Our target is a conserved domain protein from Clostridium, possibly a single domain of it, with this sequence: MAKQFVEGNKYVFSAKKFKNQCRKDGISIKSITWYKSIDGRLVKTKDEFSGVCDGLYIDRSWCKCIENNQVRL

The site combined helices, strands and loops, and we began with this nanobody against it: QVQLVESGGGMVQPGGSLRLSCAASGFTISNMTLSWVRRAPGKGPEWVSTIFGEMGHTSYADSVKGRFTISRDNAKNTLYLQMNSLKPEDTALYYCARSRAGFNLSKFDHWGQGTQVTVSS

Folding the sequences together gives this model.
């Protein structure tokens, strides 16, 4: 099952994960440069499958979870 | 109902131009990631271009960068692909597709029916 954004957790964009995912999908990133400027930045959860960083829509597979704080209430 | 309807395909000579449209209904396009994907005869799907985010950030496949321009008109809820300097290898069925984020095939949750582009002398 694909990983999801979890409410209460903190996520950052990872250029490494983005590049790895593109390689797995057969997508060349030679002409894609936007990801370099947001490496390591916090990603605000938009919904369970998408986040926002610097006005860009971010896939969960491109992110690292840096704080696992599941909501209990 | 979410719908995506492509139009603007046709026959054109090498070096020519076409503008594809994708009319969206049932959702607001600026809230989603929108992509063009093409399928050439006898080949699997190939990602072409994506527009996403509040500011409309764009990305292109190497094979089309500099020749194709993706854009959107949020007021008309419509996605576009301006295709210039067309080559015979651009011949394909062109689809628009929607995702919440990401632009690989597994992330698209809705597809249009496609519009045929044929580049031939």
């Amino acid at each position: 099952m694909a990983k999801q954004f979890v409410e209460g957790n903190k996520y950052v964009f990872s250029a490494k994960k983005f590049k790895n995912q593109c390689r797995k999908d057969g997508i060349s990133i030679k002409s894609i440069t936007w990801y370099k400027s947001i490496d390591g930045r916090l990603v605000k959860t938009k919904d369970e499958f998408s986040g926002v960083c610097d006005g860009l829509y971010i896939d969960r597979s491109w992110c690292k979870c840096i704080e696992n704080n599941q909501v209990r209430l | 109902q979410v719908q995506l309807v492509e139009s603007g395909g046709g026959m054109v000579q090498p070096g020519g131009s076409l503008r594809l449209s994708c009319a969206a209904s049932g959702f607001t396009i600026s809230n989603m990631t929108l992509s063009w994907v093409r399928r050439a005869p006898g080949k699997g799907p190939e990602w072409v271009s994506t527009i996403f985010g509040e500011m409309g950030h764009t990305s292109y496949a190497d094979s089309v960068k500099g020749r194709f321009t993706i854009s959107r008109d949020n007021a008309k809820n419509t996605l576009y692909l301006q295709m210039n300097s067309l080559k015979p290898e651009d011949t394909a069925l062109y689809y628009c597709a929607r995702s919440r984020a990401g632009f690989n095939l597994s992330k698209f949750d809705h597809w249009g029916q496609g519009t045929q582009v044929t580049v031939s002398s």

Numbering runs sequentially along each chain, without an antibody scheme. The target offered hydrophobic side chains, including Ile32, Trp34, Leu56 and Tyr57, alongside the acidic Asp47, Glu48 and Asp59. All structures and binding effects here are model predictions, so experiments might show otherwise. Each variant was built on the best design so far, which I'll call the reference.

The first variant was F52M+A101W, and the predicted outcome was a large loss of affinity. In the binder, Phe52 of CDR2 had rested against target Trp34, Leu56 and Tyr57, and Ala101 of CDR3 against target Ser50, Tyr57, Ile58 and Asp59. Afterwards, no reliable binding arrangement emerged. Tryptophan may have overfilled alanine's space, though either edit could have been responsible.

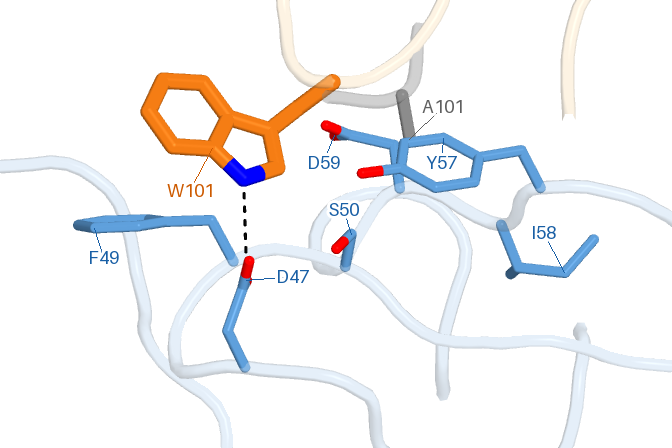
Here is A101W, with the old side chain gray, the new one orange, and target residues including Ser50, Tyr57 and Asp59 blue. Only one of the repeated predictions is pictured each time, with dashes for its possible hydrogen bonds; only those that persist from model to model count as bonds in the text.

G53W greatly weakened predicted binding. The binder's Gly53, in CDR2, had just brushed target Gly55 and Tyr57, and with tryptophan the nanobody could not be placed with confidence. Perhaps the loop needed glycine's small size or backbone freedom.

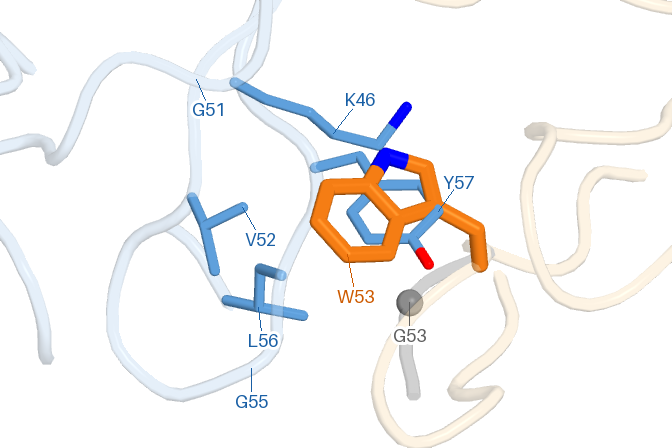
G53W is laid onto the reference pose, near target Gly55, Leu56 and Tyr57.

With M32Y+H57I, the nanobody was predicted to be a better binder than the reference. Binder position 32, in CDR1, only grazed target Tyr57 before and after. In CDR2, His57 had leaned on target Leu56, whereas isoleucine reached Trp34 too. That suggested a better hydrophobic fit, although neither edit was tested alone. Both were carried forward.

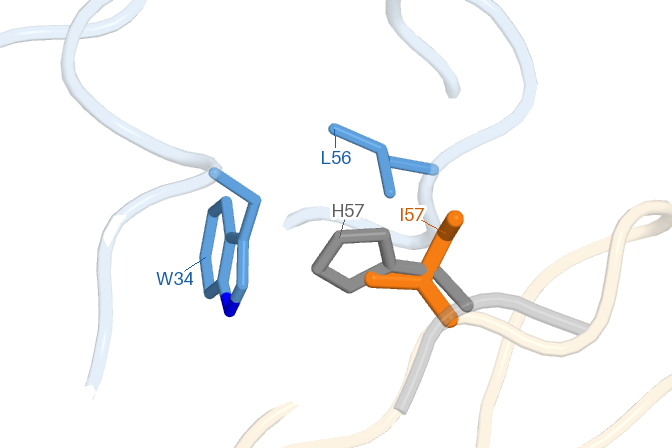
H57I appears beside target Trp34 and Leu56.

The prediction classed I57L+R100Y as strongly affinity-reducing. Binder Ile57 had contacted target Trp34 and Leu56, while Arg100, in CDR3, had formed salt bridges with target Asp47 and Glu48 and lain against Phe49. The variant had no dependable pose. Since leucine remained hydrophobic, the lost positive charge seemed the likelier cause.

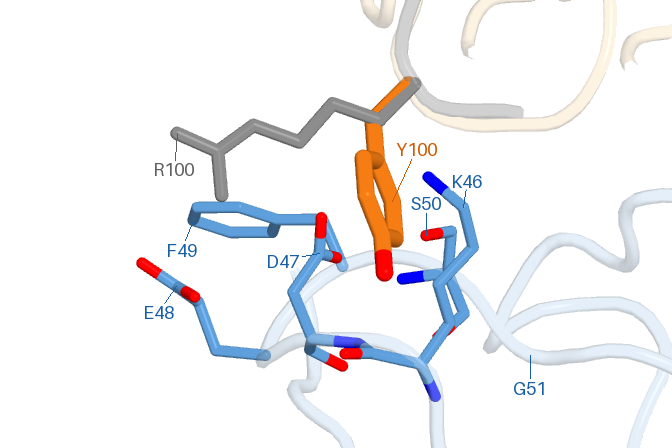
R100Y is overlaid on the reference pose, by target Asp47, Glu48 and Phe49.

Judged against the reference, E54N+R100V conferred greatly diminished binding in the model. The binder's Glu54, in CDR2, had shared a backbone-to-backbone hydrogen bond with target Gly55, which asparagine could in principle keep. Valine, however, could not replace arginine's salt bridges. The complex was too uncertain to show new contacts, but suspicion again fell on binder position 100.

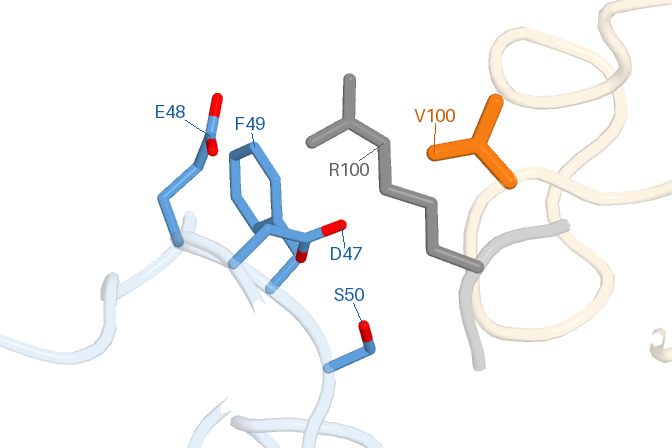
R100V is shown with target Asp47, Glu48 and Phe49.

For S59T, the prediction was essentially no change in affinity. At this CDR2 position, both serine and threonine touched target Ile32 and hydrogen-bonded to Trp34, so keeping the hydroxyl apparently sufficed. The reference retained serine.

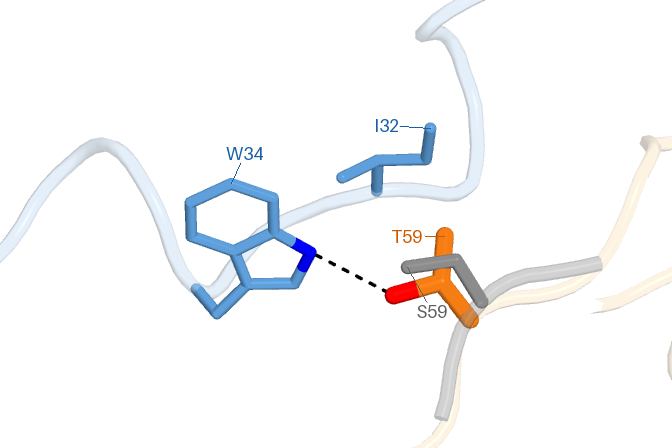
S59T sits beside target Ile32 and Trp34.

F52A strengthened predicted binding. The binder's ring had contacted target Trp34, Leu56 and Tyr57, whereas alanine hardly reached Tyr57. Binder Glu54 also lost its backbone hydrogen bond to target Gly55. These losses did not explain the gain, though the ring may have been costly to accommodate. This variant became the reference.

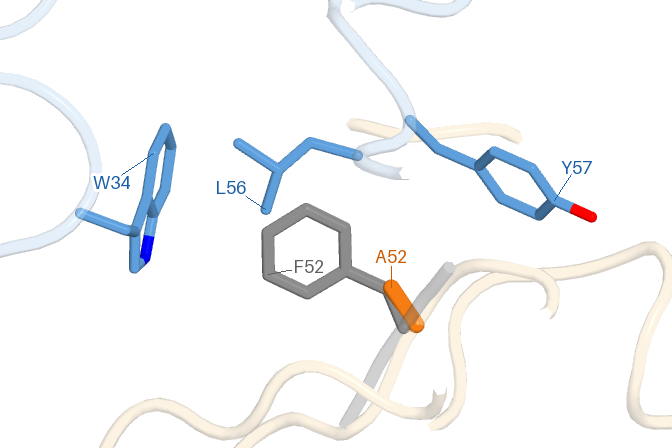
F52A is seen with target Trp34, Leu56 and Tyr57.

I57G made what was expected to be a poorer binder than the reference. Glycine gave up isoleucine's packing against target Trp34 and only skimmed Leu56. In CDR3, binder Phe103 lost contact with target Ile32, while binder Gly102 gained a backbone hydrogen bond to target Asp59. That bond apparently could not repay the lost hydrophobic packing.

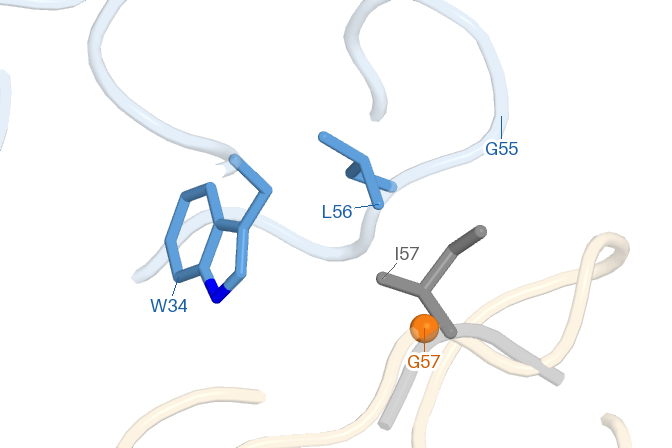
I57G appears with target Trp34, Gly55 and Leu56.

R100Y alone fell into the strongly affinity-reducing class of predictions. Arginine's contacts with target Asp47, Glu48 and Phe49 gave way to an unresolved complex. This isolated the edit, and suggested that a neutral aromatic ring was no substitute for a positive charge beside two carboxylates.

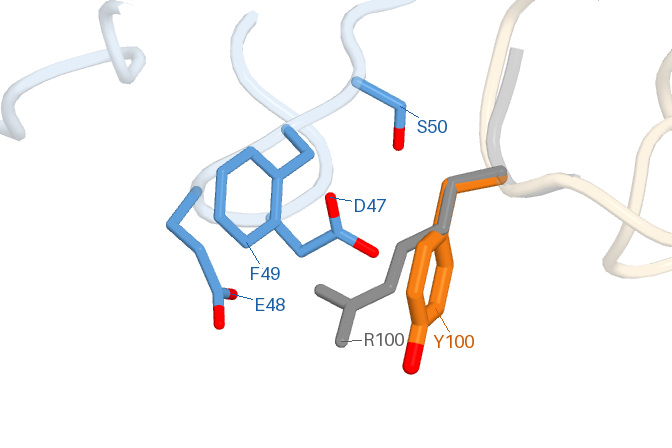
R100Y is superimposed on the reference pose, near target Asp47, Glu48 and Phe49.

Compared with the reference, N104G improved computed binding. The binder's Asn104, in CDR3, had rested against target Asp25, while glycine lightly touched Asp25 and Ile27. The contacts offered no clear reason, though glycine might have let the loop settle more comfortably. The edit joined the reference.

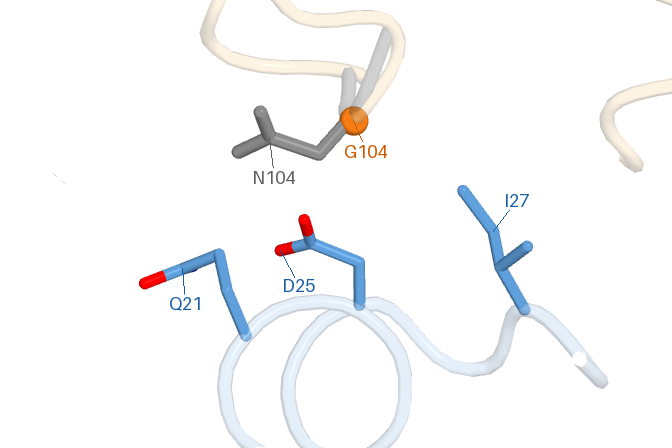
N104G is shown among target Gln21, Asp25 and Ile27.

For Y32W+E54D, predicted affinity stayed about the same. Either ring at binder position 32 only grazed target Tyr57. Binder Glu54 had merely brushed target Gly55 and Tyr57, whereas aspartate restored the backbone hydrogen bond to Gly55, and binder Ala52 now nestled against target Tyr57. These added contacts brought no evident benefit, and neither edit was kept.

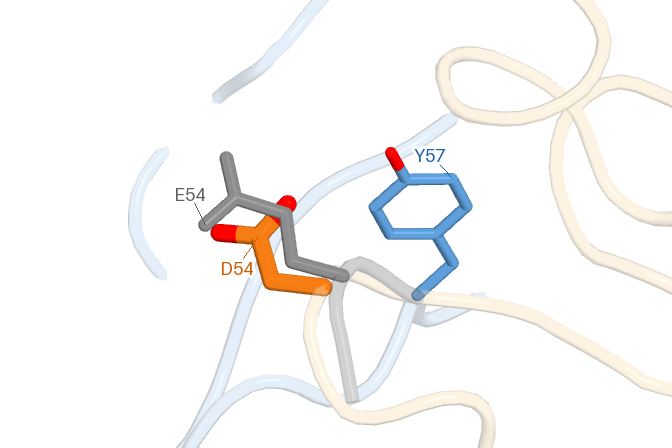
E54D appears with target Tyr57.

G53I+G102N sharply weakened modelled binding. Binder Gly53 had skimmed target Gly55 and Tyr57, and binder Gly102 had skimmed target Asp59 and Trp62. With both replaced, no convincing pose remained. Added side chains may have crowded the interface or distorted the loops, but their effects could not be separated.

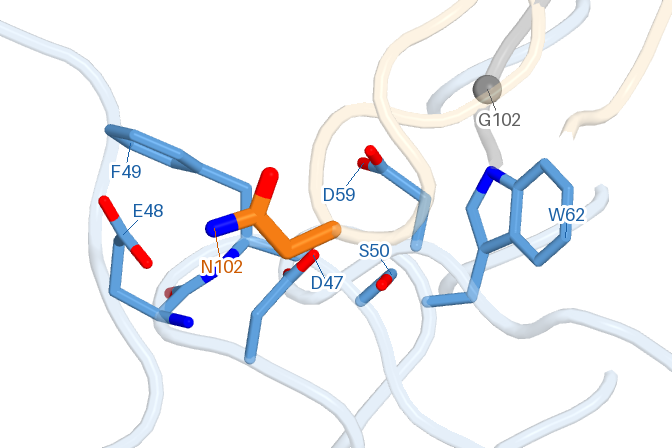
G102N is laid onto the reference pose, with target residues including Asp59 and Trp62.

With G53Y+A101F, the model indicated a far poorer binder than the reference. Large rings replaced the glycine beside target Gly55 and Tyr57 and the alanine tucked against Ser50, Tyr57, Ile58 and Asp59, leaving the nanobody's placement uncertain. Crowding at either position would have fitted the earlier tryptophan variants too.

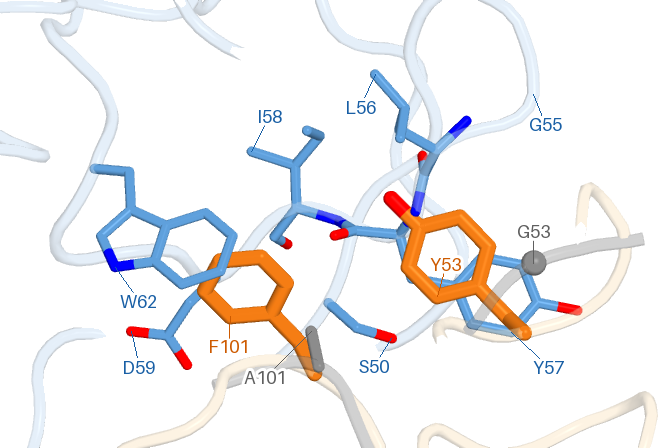
G53Y+A101F is overlaid on the reference pose, near target Ser50, Gly55, Tyr57 and Asp59.

I57V was classed as roughly affinity-neutral in the prediction. Valine, one carbon smaller but still branched and hydrophobic, preserved the packing against target Trp34 and Leu56, which seemed to be enough. Isoleucine stayed in the reference.

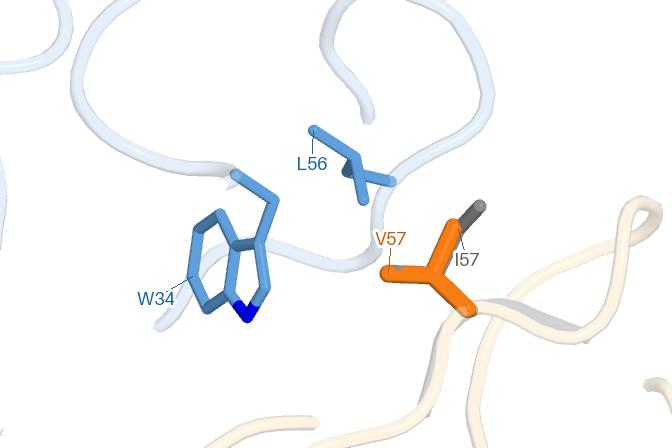
I57V sits next to target Trp34 and Leu56.

Set against the reference, I57N+S59N diminished predicted binding. At binder position 57, asparagine still met target Leu56 but lost Trp34. At 59, it kept serine's contact with target Ile32 and hydrogen bond to Trp34. A polar residue at 57 was therefore the more plausible cause, although the pairing left that unproven.

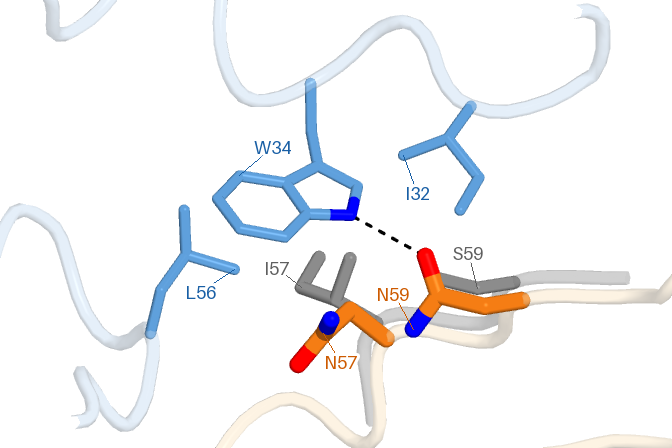
I57N+S59N is shown with target Ile32, Trp34 and Leu56.

For N31I, the computed outcome was a large loss of affinity. The binder's Asn31, in CDR1, had made a backbone hydrogen bond to target Lys46. Isoleucine held no consistent contact, although binder Ala52 gained packing against target Tyr57. Because the lost bond involved backbone, the branched side chain may have acted indirectly, by shifting the loop.

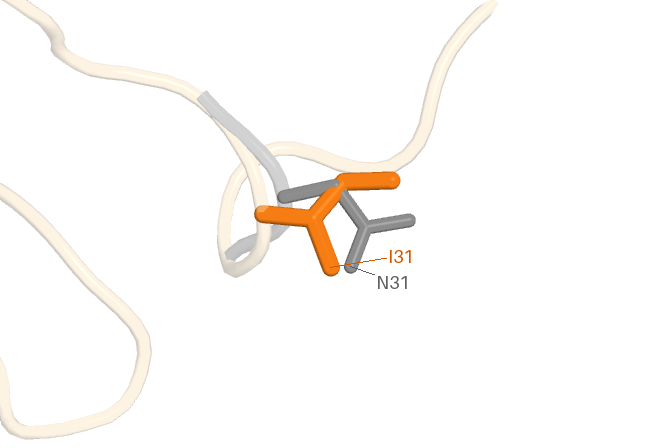
N31I is shown with the old binder laid onto the new pose and no target residue near enough to draw.

T33Y+A101P greatly weakened predicted binding. Binder Thr33, in CDR1, had only brushed target Tyr57, while binder Ala101 had fitted against target Ser50, Tyr57, Ile58 and Asp59. No trustworthy pose emerged for this pair of edits. Tyrosine's bulk or proline's backbone constraint could have been responsible, and neither edit was kept.

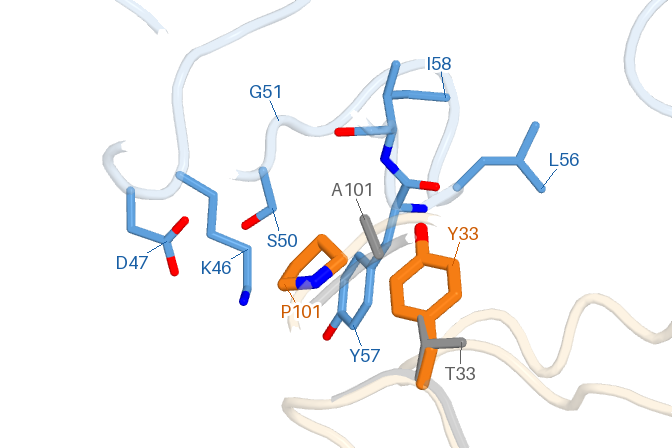
T33Y+A101P is laid onto the reference pose, near target Ser50, Tyr57 and Ile58.

R100Y, now on the reference carrying Gly104, was again predicted to make a far poorer binder. Arginine had paired with target Asp47 and Glu48 and lain against Phe49, whereas tyrosine found no lasting partner. Binder Ala52 gained packing against target Tyr57, apparently too little to offset the missing salt bridges. Arginine stayed in the reference.

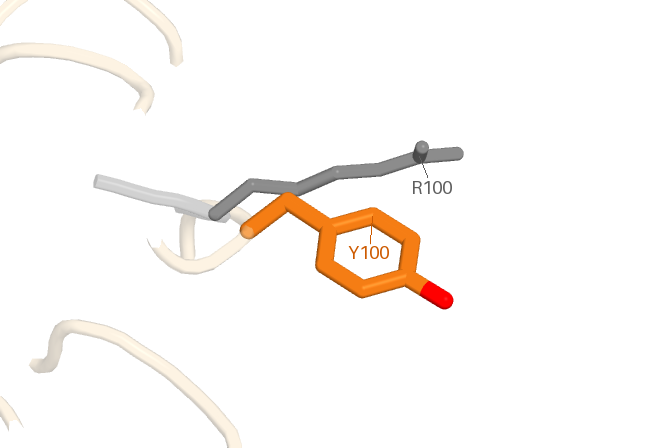
R100Y is shown with the old binder laid onto the new pose and no target residue within drawing range.

The best design overall carried M32Y+F52A+H57I+N104G and was predicted to bind far better than the start, with a confidently modelled interface. Its sequence was: QVQLVESGGGMVQPGGSLRLSCAASGFTISNYTLSWVRRAPGKGPEWVSTIAGEMGITSYADSVKGRFTISRDNAKNTLYLQMNSLKPEDTALYYCARSRAGFGLSKFDHWGQGTQVTVSS

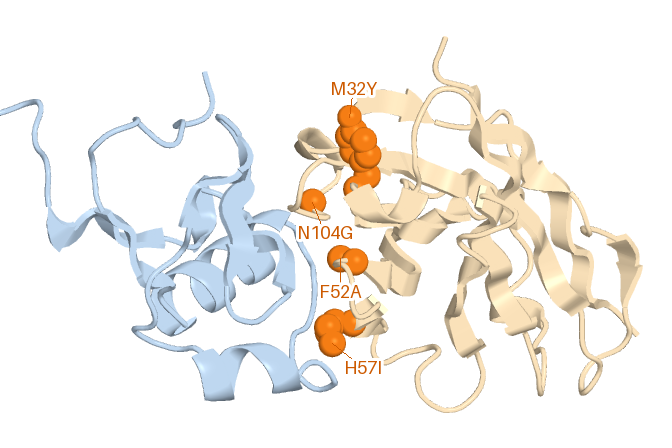
The whole final complex shows the target pale blue, the binder pale orange, and side chains that differ from the start as orange spheres.

So what did this target want? The predictions favored arginine at binder position 100, facing target Asp47 and Glu48, and a branched hydrophobic residue, isoleucine or valine, at 57 against target Trp34 and Leu56. They preferred alanine to phenylalanine at binder position 52 and glycine to asparagine at 104, and accepted serine or threonine at 59.

Unedited binder residues also carried the modelled interface. Trp47 and Phe103 covered target Ile27 and Ile32, Lys107 paired with target Asp59, Asp62 hydrogen-bonded to target Ser28 and Ser31, and Ser30 made a backbone hydrogen bond to target Tyr57.

The predictions argued against removing the binder's charge at 100, stripping the side chain from 57, replacing Asn31 with isoleucine, or adding bulk at Gly53. They also favored keeping the small Ala101, although that evidence came only from paired edits.